# Antibody swaps against a Solanaceae cystatin domain-containing protein

Target, a cystatin domain-containing protein from Solanaceae: MSDINPFSPEKKPNSAEEQSLWNRHLPRKYLKGEVMWNDDDFMPKDAKKEYIDVFRASYVLYFRQICESDGFDVDIYPGDAKAAIYTPYLEFEKEADMLMELSKHAIDDYNNVETNVHKYKVSSIEKVNYISTESCREYFITIKVDNLTLRTPLQTFQIHAYKGPHGENVVVLCRRKT

Starting antibody Fv, numbered sequentially along each chain: VH: QVQLQESGPGLVKPSETLSLTCTVSGFPLSNYAWHWVRQAPGKGLEWLGVILVSSPPRYNTPFTSRLTISVDTSKNQFSLKLSSVTAADTAVYYCARSNTTSIDHWGQGTLVTVSS VL: EIVLTQSPDFQSVTPKEKVTITCRASQSVLIYLHWYQQKPDQSPKLLIKHASHLLSGIPSRFSGSGSGTDFTLTINSLEAEDAATYYCQQYNMGLWTFGQGTKLEIK

Co-folded model of the target and the binder:
Amino acid sequence: MSDINPFSPEKKPNSAEEQSLWNRHLPRKYLKGEVMWNDDDFMPKDAKKEYIDVFRASYVLYFRQICESDGFDVDIYPGDAKAAIYTPYLEFEKEADMLMELSKHAIDDYNNVETNVHKYKVSSIEKVNYISTESCREYFITIKVDNLTLRTPLQTFQIHAYKGPHGENVVVLCRRKT
Amino acid sequence: QVQLQESGPGLVKPSETLSLTCTVSGFPLSNYAWHWVRQAPGKGLEWLGVILVSSPPRYNTPFTSRLTISVDTSKNQFSLKLSSVTAADTAVYYCARSNTTSIDHWGQGTLVTVSS
Amino acid sequence: EIVLTQSPDFQSVTPKEKVTITCRASQSVLIYLHWYQQKPDQSPKLLIKHASHLLSGIPSRFSGSGSGTDFTLTINSLEAEDAATYYCQQYNMGLWTFGQGTKLEIK
Repeated sequence: MSDINPFSPEKKPNSAEEQSLWNRHLPRKYLKGEVMWNDDDFMPKDAKKEYIDVFRASYVLYFRQICESDGFDVDIYPGDAKAAIYTPYLEFEKEADMLMELSKHAIDDYNNVETNVHKYKVSSIEKVNYISTESCREYFITIKVDNLTLRTPLQTFQIHAYKGPHGENVVVLCRRKT
Repeated sequence: QVQLQESGPGLVKPSETLSLTCTVSGFPLSNYAWHWVRQAPGKGLEWLGVILVSSPPRYNTPFTSRLTISVDTSKNQFSLKLSSVTAADTAVYYCARSNTTSIDHWGQGTLVTVSS
Repeated sequence: EIVLTQSPDFQSVTPKEKVTITCRASQSVLIYLHWYQQKPDQSPKLLIKHASHLLSGIPSRFSGSGSGTDFTLTINSLEAEDAATYYCQQYNMGLWTFGQGTKLEIK
């Protein structure tokens, strides 16, 4: 395990069973940020030996997903370690109005592009990840949209956006996921 | 695959407007953000600004009064205009594409010389 | 507003040597720190994103580390083709900044 690089694209977990075992055996304190982390080793400072392989495998999955999805996918969150700054926003409904405002703004701007033949309407927010700074959050919003030009199945858009210091909607990226 | 190509005059007189166009092939503009970056001879990279297709551009602070970045989706192009140029604006100008927070594709660059 | 300061500005290096380049941000940029290689007379090329993620097709002798304000780029066994200028770049709230660059030349 000392040769594991969680940022290497060649390293990945072997099975869903391996991941499920990790979830069952990891004490809650390691998931809630209640322990000190050794970020160089991607584990809590005083982690028991029996958990070392689980923590390292978790970080490999996490960072691979972040890099491959540009921050939009976090299926495994290893805990509140300093290096794990992309956080799944599981209770995003508490800010649903604001997140919907950002999403509608991004889709309205996308629809105003003359060469886009299809027009879309935001249907729902599927998931949200965020990064917190000391002053604000930046959101990674996955949405389902209705294609108003066609009567076809829902499509997915991915939006990186935040509220500016004066309350303005700022869109860093808005893309259709194919 | 994405290809970016800068075009425009290589020589611009002082006090005039530097105007460049980046032609993008292989990918539509609407899914990414588009940048201008320059590099004076022997110097480092300097970010000028970024635009999303349907959003106002964002500019590096020193350039807010002189720089205009615009997009023409029908030609799959985006452009730079830098007004009131001086010799300090002599540089290789790159157009580039970003995905969220990193720049993953670059044009080959075009030298613009500001000289009498 | 965020300044990236690289060290060293220039280094003459020997093949097979381990080389470390640093980038220090004036404020935390979290992991929004990326590394580029620019060979003579070429455009920059993205090597590493998010401080430590090596892009596909980039040799494994390259690695990156750090978070917050202090970042490093390491070349474990320098090859002649690695003679280039290396830049760090940050993103913060819609603004993009490059470091001043670190030039590596082969002795």

All structures and binding outcomes here come from computation, not measurement.

## Light H53→W

Q: After light H53→W, does the antibody bind more or less avidly?

A: More avidly, the model predicts. In CDR-L2, histidine rests against target C67, while tryptophan also reaches F63 and R64, probably covering the helix better. Light H50 picks up target F63 too. This design becomes the running best.

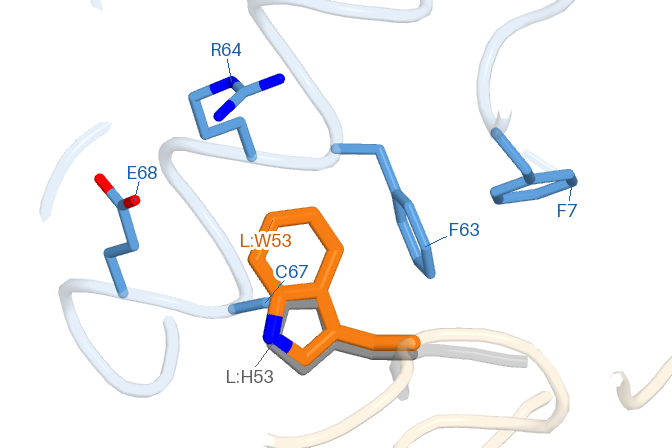
Light H53→W, old side chain gray and new orange, with target F63, R64 and C67 in blue. These views use one predicted model apiece and draw its polar contacts as dashes; a bond that most other predictions lack is treated as absent in the text.

## Heavy S30→K and light S52→W/W53→Y/Y91→E

Q: Does heavy S30→K with light S52→W/W53→Y/Y91→E favour binding or disfavour it?

A: It strongly disfavours predicted binding. In the running best, heavy S30 hydrogen-bonds to target N116, light S52 touches target F7, light W53 covers the helix, and light Y91 meets target E138, H160 and V172. The variant cannot be placed reliably. A glutamate facing target E138 could be repelled, but no single swap can be blamed. All are dropped.

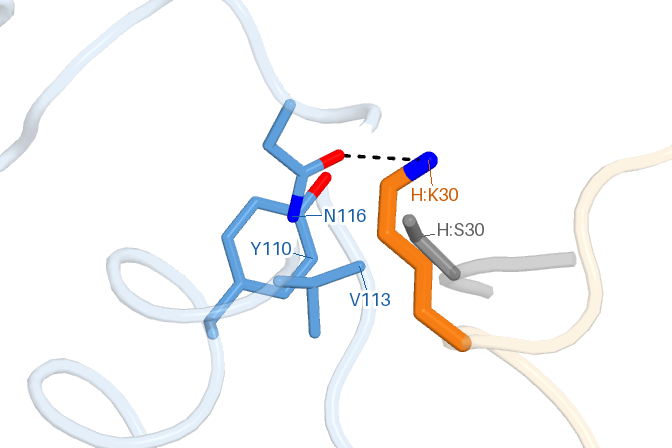
Heavy S30→K with target Y110, V113 and N116.

## Heavy A33→Y

Q: Does heavy A33→Y reduce affinity for the target?

A: Yes, predicted affinity falls sharply. This CDR-H1 alanine just grazes target V172 and L173, and tyrosine leaves no dependable binding geometry. There is probably no room for a ring, so alanine stays.

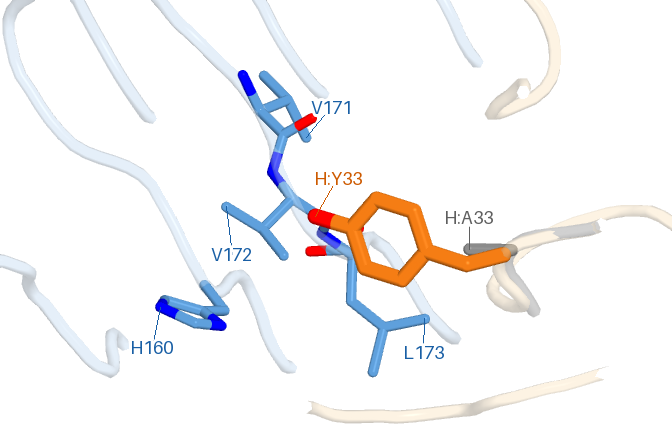
Heavy A33→Y, laid onto the earlier design's pose, with target V172 and L173.

## Heavy R58→L

Q: Does heavy R58→L make the association less stable?

A: Yes, the modelled association weakens. The CDR-H2 arginine brushes target Y162 and V170, whereas leucine finds no lasting partner. Its shorter reach may matter, though such faint contacts explain little. Arginine is kept.

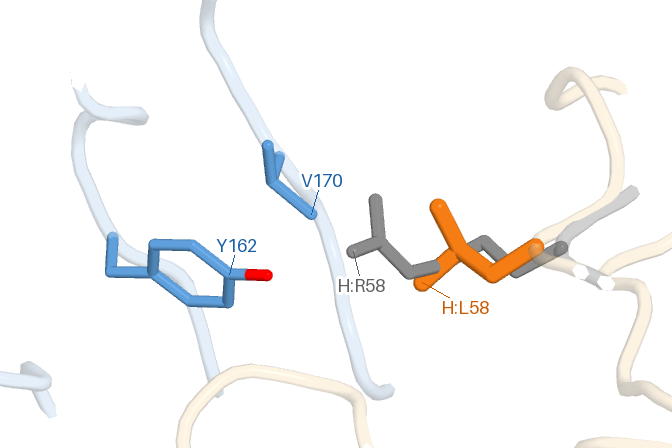
Heavy R58→L with target Y162 and V170.

## Heavy T101→S

Q: After heavy T101→S, is binding more or less avid?

A: Apparently neither; computed binding looks unchanged. Serine gives up this CDR-H3 residue's glancing contact with target H160, while heavy R58 and T100 settle against target V170 and F72, respectively. The threonine methyl seems dispensable, but the swap is not carried forward.

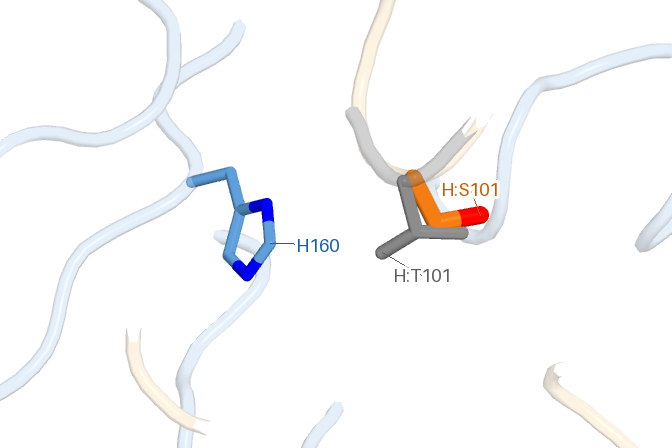
Heavy T101→S with target H160.

## Heavy T100→N

Q: Does heavy T100→N favour binding or disfavour it?

A: It disfavours it heavily, by prediction. The CDR-H3 threonine lies against target F140, while asparagine instead hydrogen-bonds to target H160 and the D70 backbone. The antibody shifts, light H50 loses its hydrogen bond to target Y86, and heavy T73 leaves target V113. The new bonds apparently come at the expense of the wider fit. Threonine stays.

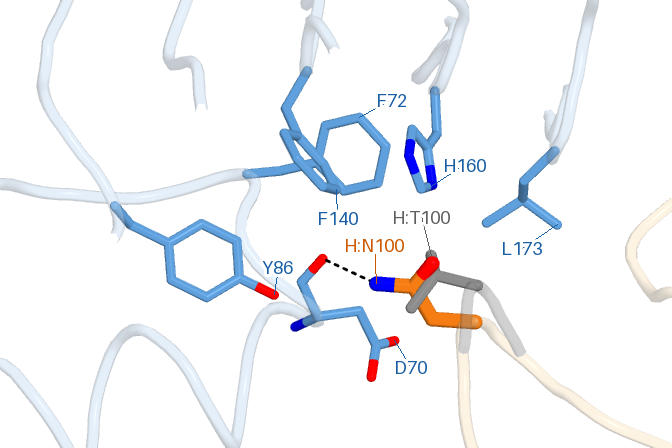
Heavy T100→N with target D70, F140 and H160.

## Heavy N99→Y

Q: Does heavy N99→Y reduce affinity?

A: Yes, a large drop is predicted. In CDR-H3, asparagine hydrogen-bonds to target D70 and R175. With tyrosine, no convincing complex emerges, suggesting that the ring is too bulky here. The running best stands.

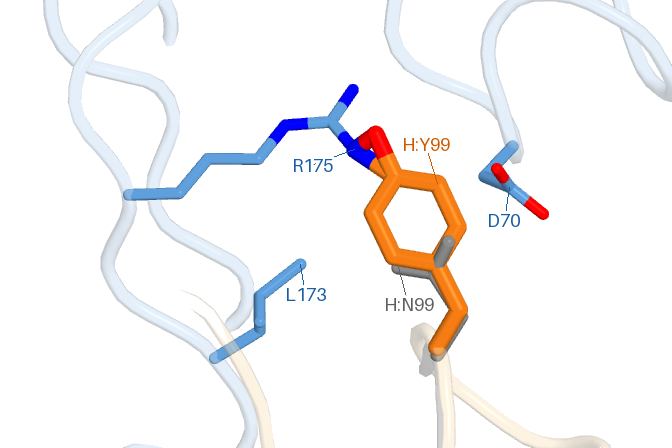
Heavy N99→Y with target D70, L173 and R175.

## Heavy Y32→H/S54→T and light L30→K/G94→V

Q: Does heavy Y32→H/S54→T with light L30→K/G94→V make the association less stable?

A: Yes, it is computed to be less stable. The heavy positions keep their target neighbours, L173 and D109. Light K30 trades leucine's hydrophobic contact with target I85 for a hydrogen bond to the target S132 backbone. Light V94 gains target V172 as light Y91 loses it. Either trade could be costly, and the swaps are set aside.

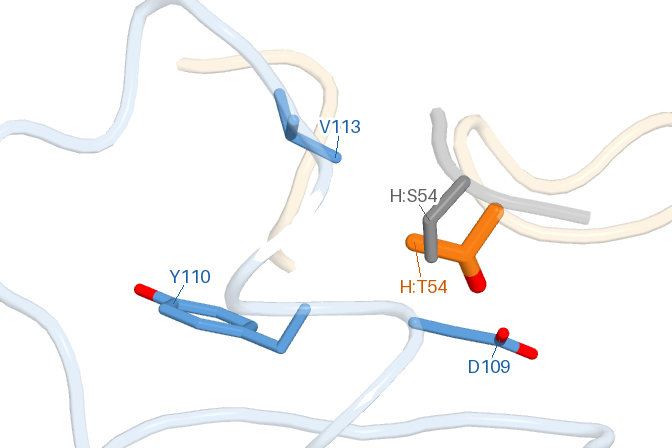
Heavy S54→T with target D109, Y110 and V113.

## Heavy N31→D/S55→G/N99→G and light S52→L

Q: After heavy N31→D/S55→G/N99→G and light S52→L, does the antibody bind more or less avidly?

A: More avidly, according to the model. In CDR-H1, heavy D31 keeps asparagine's contacts and adds a salt bridge to target R176 and a hydrogen bond to target Y110. Light L52 extends from target F7 to F63, a hydrophobic patch that should suit leucine.

Heavy G55 loses a faint touch on target D109. Heavy G99 surrenders the hydrogen bonds to target D70 and R175, but neighbouring heavy T100 now engages target D70 and F72. The credit cannot be divided among the swaps, and together they form the new running best.

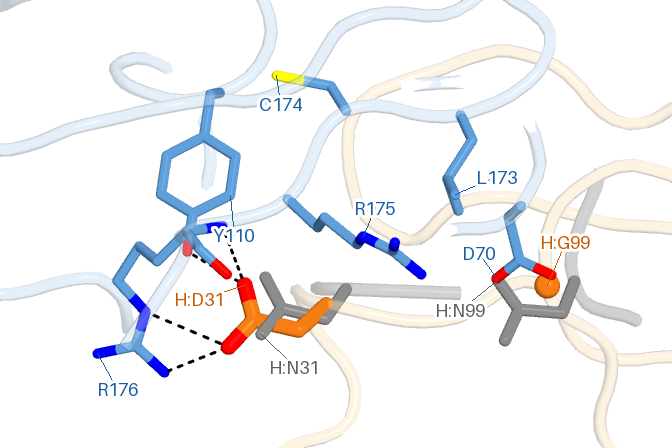
Heavy N31→D/N99→G with target D70, Y110, R175 and R176.

## Light L52→I/W53→N/S56→G/G94→R

Q: Does light L52→I/W53→N/S56→G/G94→R favour binding or disfavour it?

A: Neither, the prediction suggests. CDR-L2 keeps target F63 and C67 but lets go of F7, S8, P9 and R64, and some heavy-chain contacts lapse. Light R94 reaches target V170, which may compensate. The running best is unchanged.

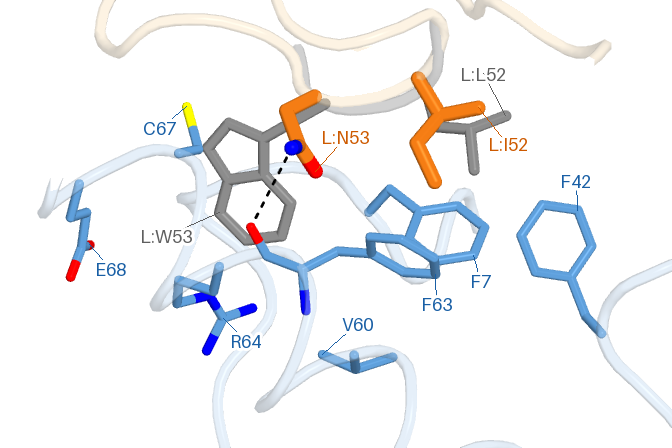
Light L52→I/W53→N with target F7, F63, R64 and C67.

## Heavy D31→E

Q: Does heavy D31→E reduce affinity?

A: Yes, modelled affinity decreases. Glutamate preserves the salt bridge to target R176 but loses the hydrogen bonds to that residue's backbone and to target Y110. Heavy S30 also slips off target Y110. With the charge unchanged, the extra length is the likely problem. Aspartate stays.

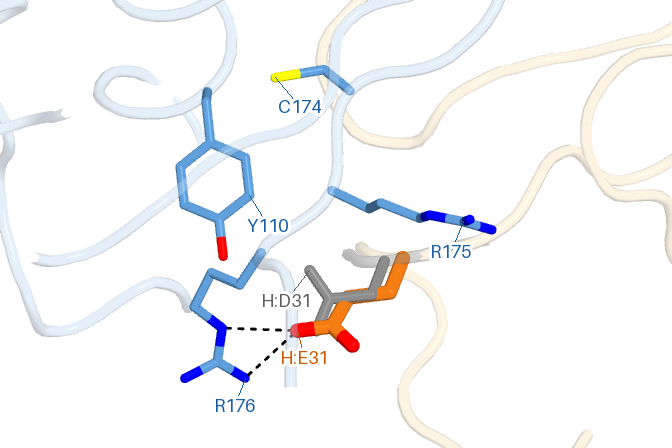
Heavy D31→E with target Y110, R175 and R176.

## Light M93→F

Q: Does light M93→F make the association less stable?

A: No, predicted stability is about the same. Either CDR-L3 residue sits against target C136 and Y162 and bonds to the latter through its own backbone, which may explain the tolerance. Phenylalanine exchanges target S135 for T133 and E138 without clear benefit, so methionine remains.

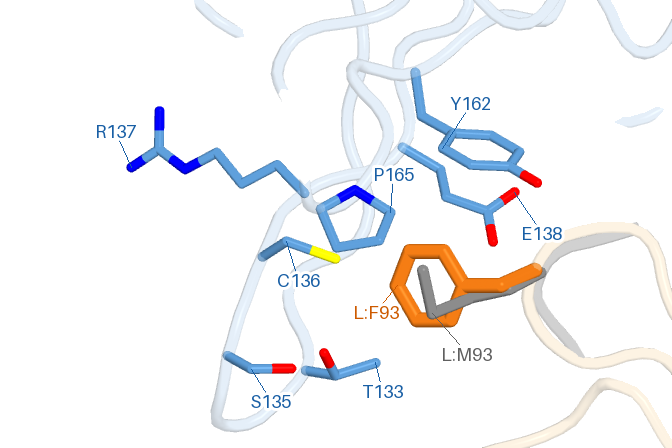
Light M93→F with target T133, C136, E138 and Y162.

## Light Y32→L

Q: After light Y32→L, is binding more or less avid?

A: More avid, by prediction. Both CDR-L1 side chains lean on target Y86 and I131, so the contacts do not explain the gain. The smaller leucine may simply fit this hydrophobic spot more comfortably. It joins the running best.

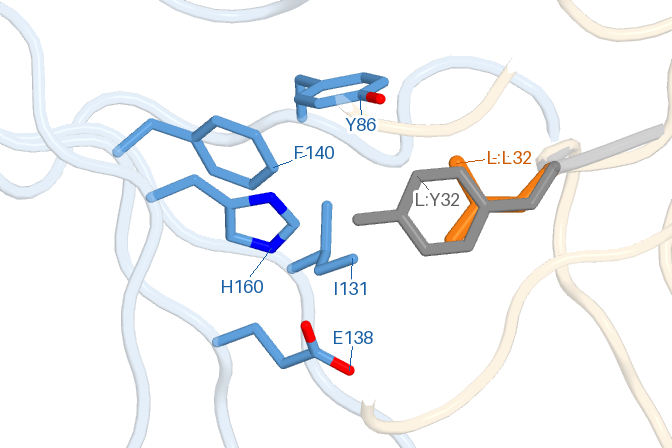
Light Y32→L with target Y86 and I131.

## Light I31→M

Q: Does light I31→M favour binding or disfavour it?

A: Neither, it seems from the model. Methionine keeps this CDR-L1 position's contacts with target F63 and I85 and adds A83, while heavy D31 loses its packing against target R176. Either hydrophobic side chain appears to serve, and isoleucine is retained.

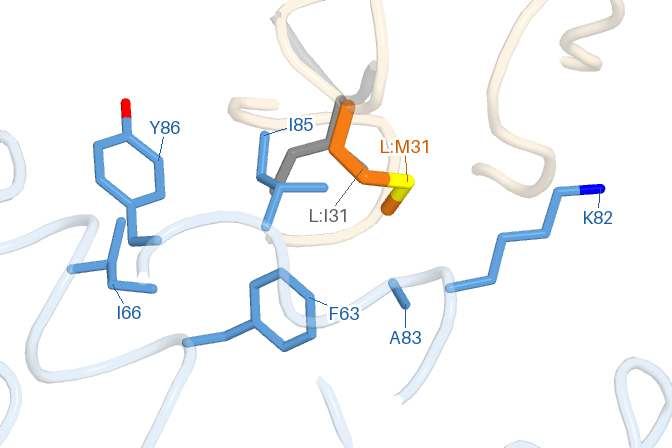
Light I31→M with target F63, A83 and I85.

## Heavy T100→L

Q: Does heavy T100→L reduce affinity?

A: Yes, computed affinity drops steeply. Threonine now nestles among target D70, F72, F140 and H160. Leucine loses target F72, and heavy D31 sits less snugly on target R176. These modest changes hardly account for so large a fall, but asparagine's similar result suggests that the site needs threonine's compact shape. The swap is discarded.

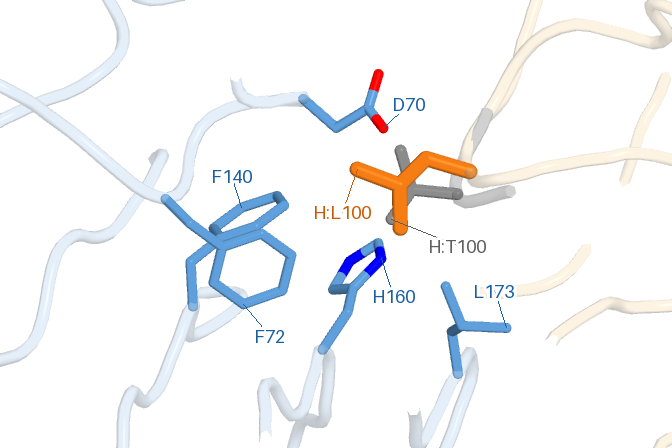
Heavy T100→L with target D70, F72, F140 and H160.

## What this target wants from a binder

The best design overall carries heavy N31→D/S55→G/N99→G and light Y32→L/S52→L/H53→W, and is predicted to bind far better than the start.

Its sequence: VH: QVQLQESGPGLVKPSETLSLTCTVSGFPLSDYAWHWVRQAPGKGLEWLGVILVSGPPRYNTPFTSRLTISVDTSKNQFSLKLSSVTAADTAVYYCARSGTTSIDHWGQGTLVTVSS VL: EIVLTQSPDFQSVTPKEKVTITCRASQSVLILLHWYQQKPDQSPKLLIKHALWLLSGIPSRFSGSGSGTDFTLTINSLEAEDAATYYCQQYNMGLWTFGQGTKLEIK

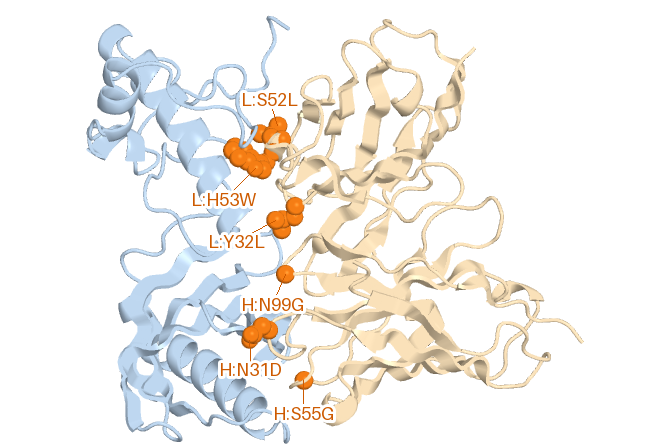
The final complex, target pale blue and antibody pale orange, with side chains that differ from the start as orange spheres.

On the light chain, the predictions favour hydrophobic coverage. Light L52 and W53 cover the target helix around F63, and light L30, I31 and L32 meet target I85, Y86 and I131. Tryptophan beats histidine at light 53, although a combined design holds level without it. Light K49, H50 and Y91 supply polar links to target D70, Y86 and E138, respectively. Light 31 also accepts methionine, and light 93 phenylalanine.

On the heavy chain, they favour a short acid at 31, facing target Y110 and R176, threonine at 100, small residues at 33 and 99, and arginine over leucine at 58. Heavy L52 lies along target V171 to L173.

They argue against tyrosine at heavy 33 or 99, a longer acid at heavy 31, and asparagine or leucine at heavy 100, even where the swap brings new hydrogen bonds.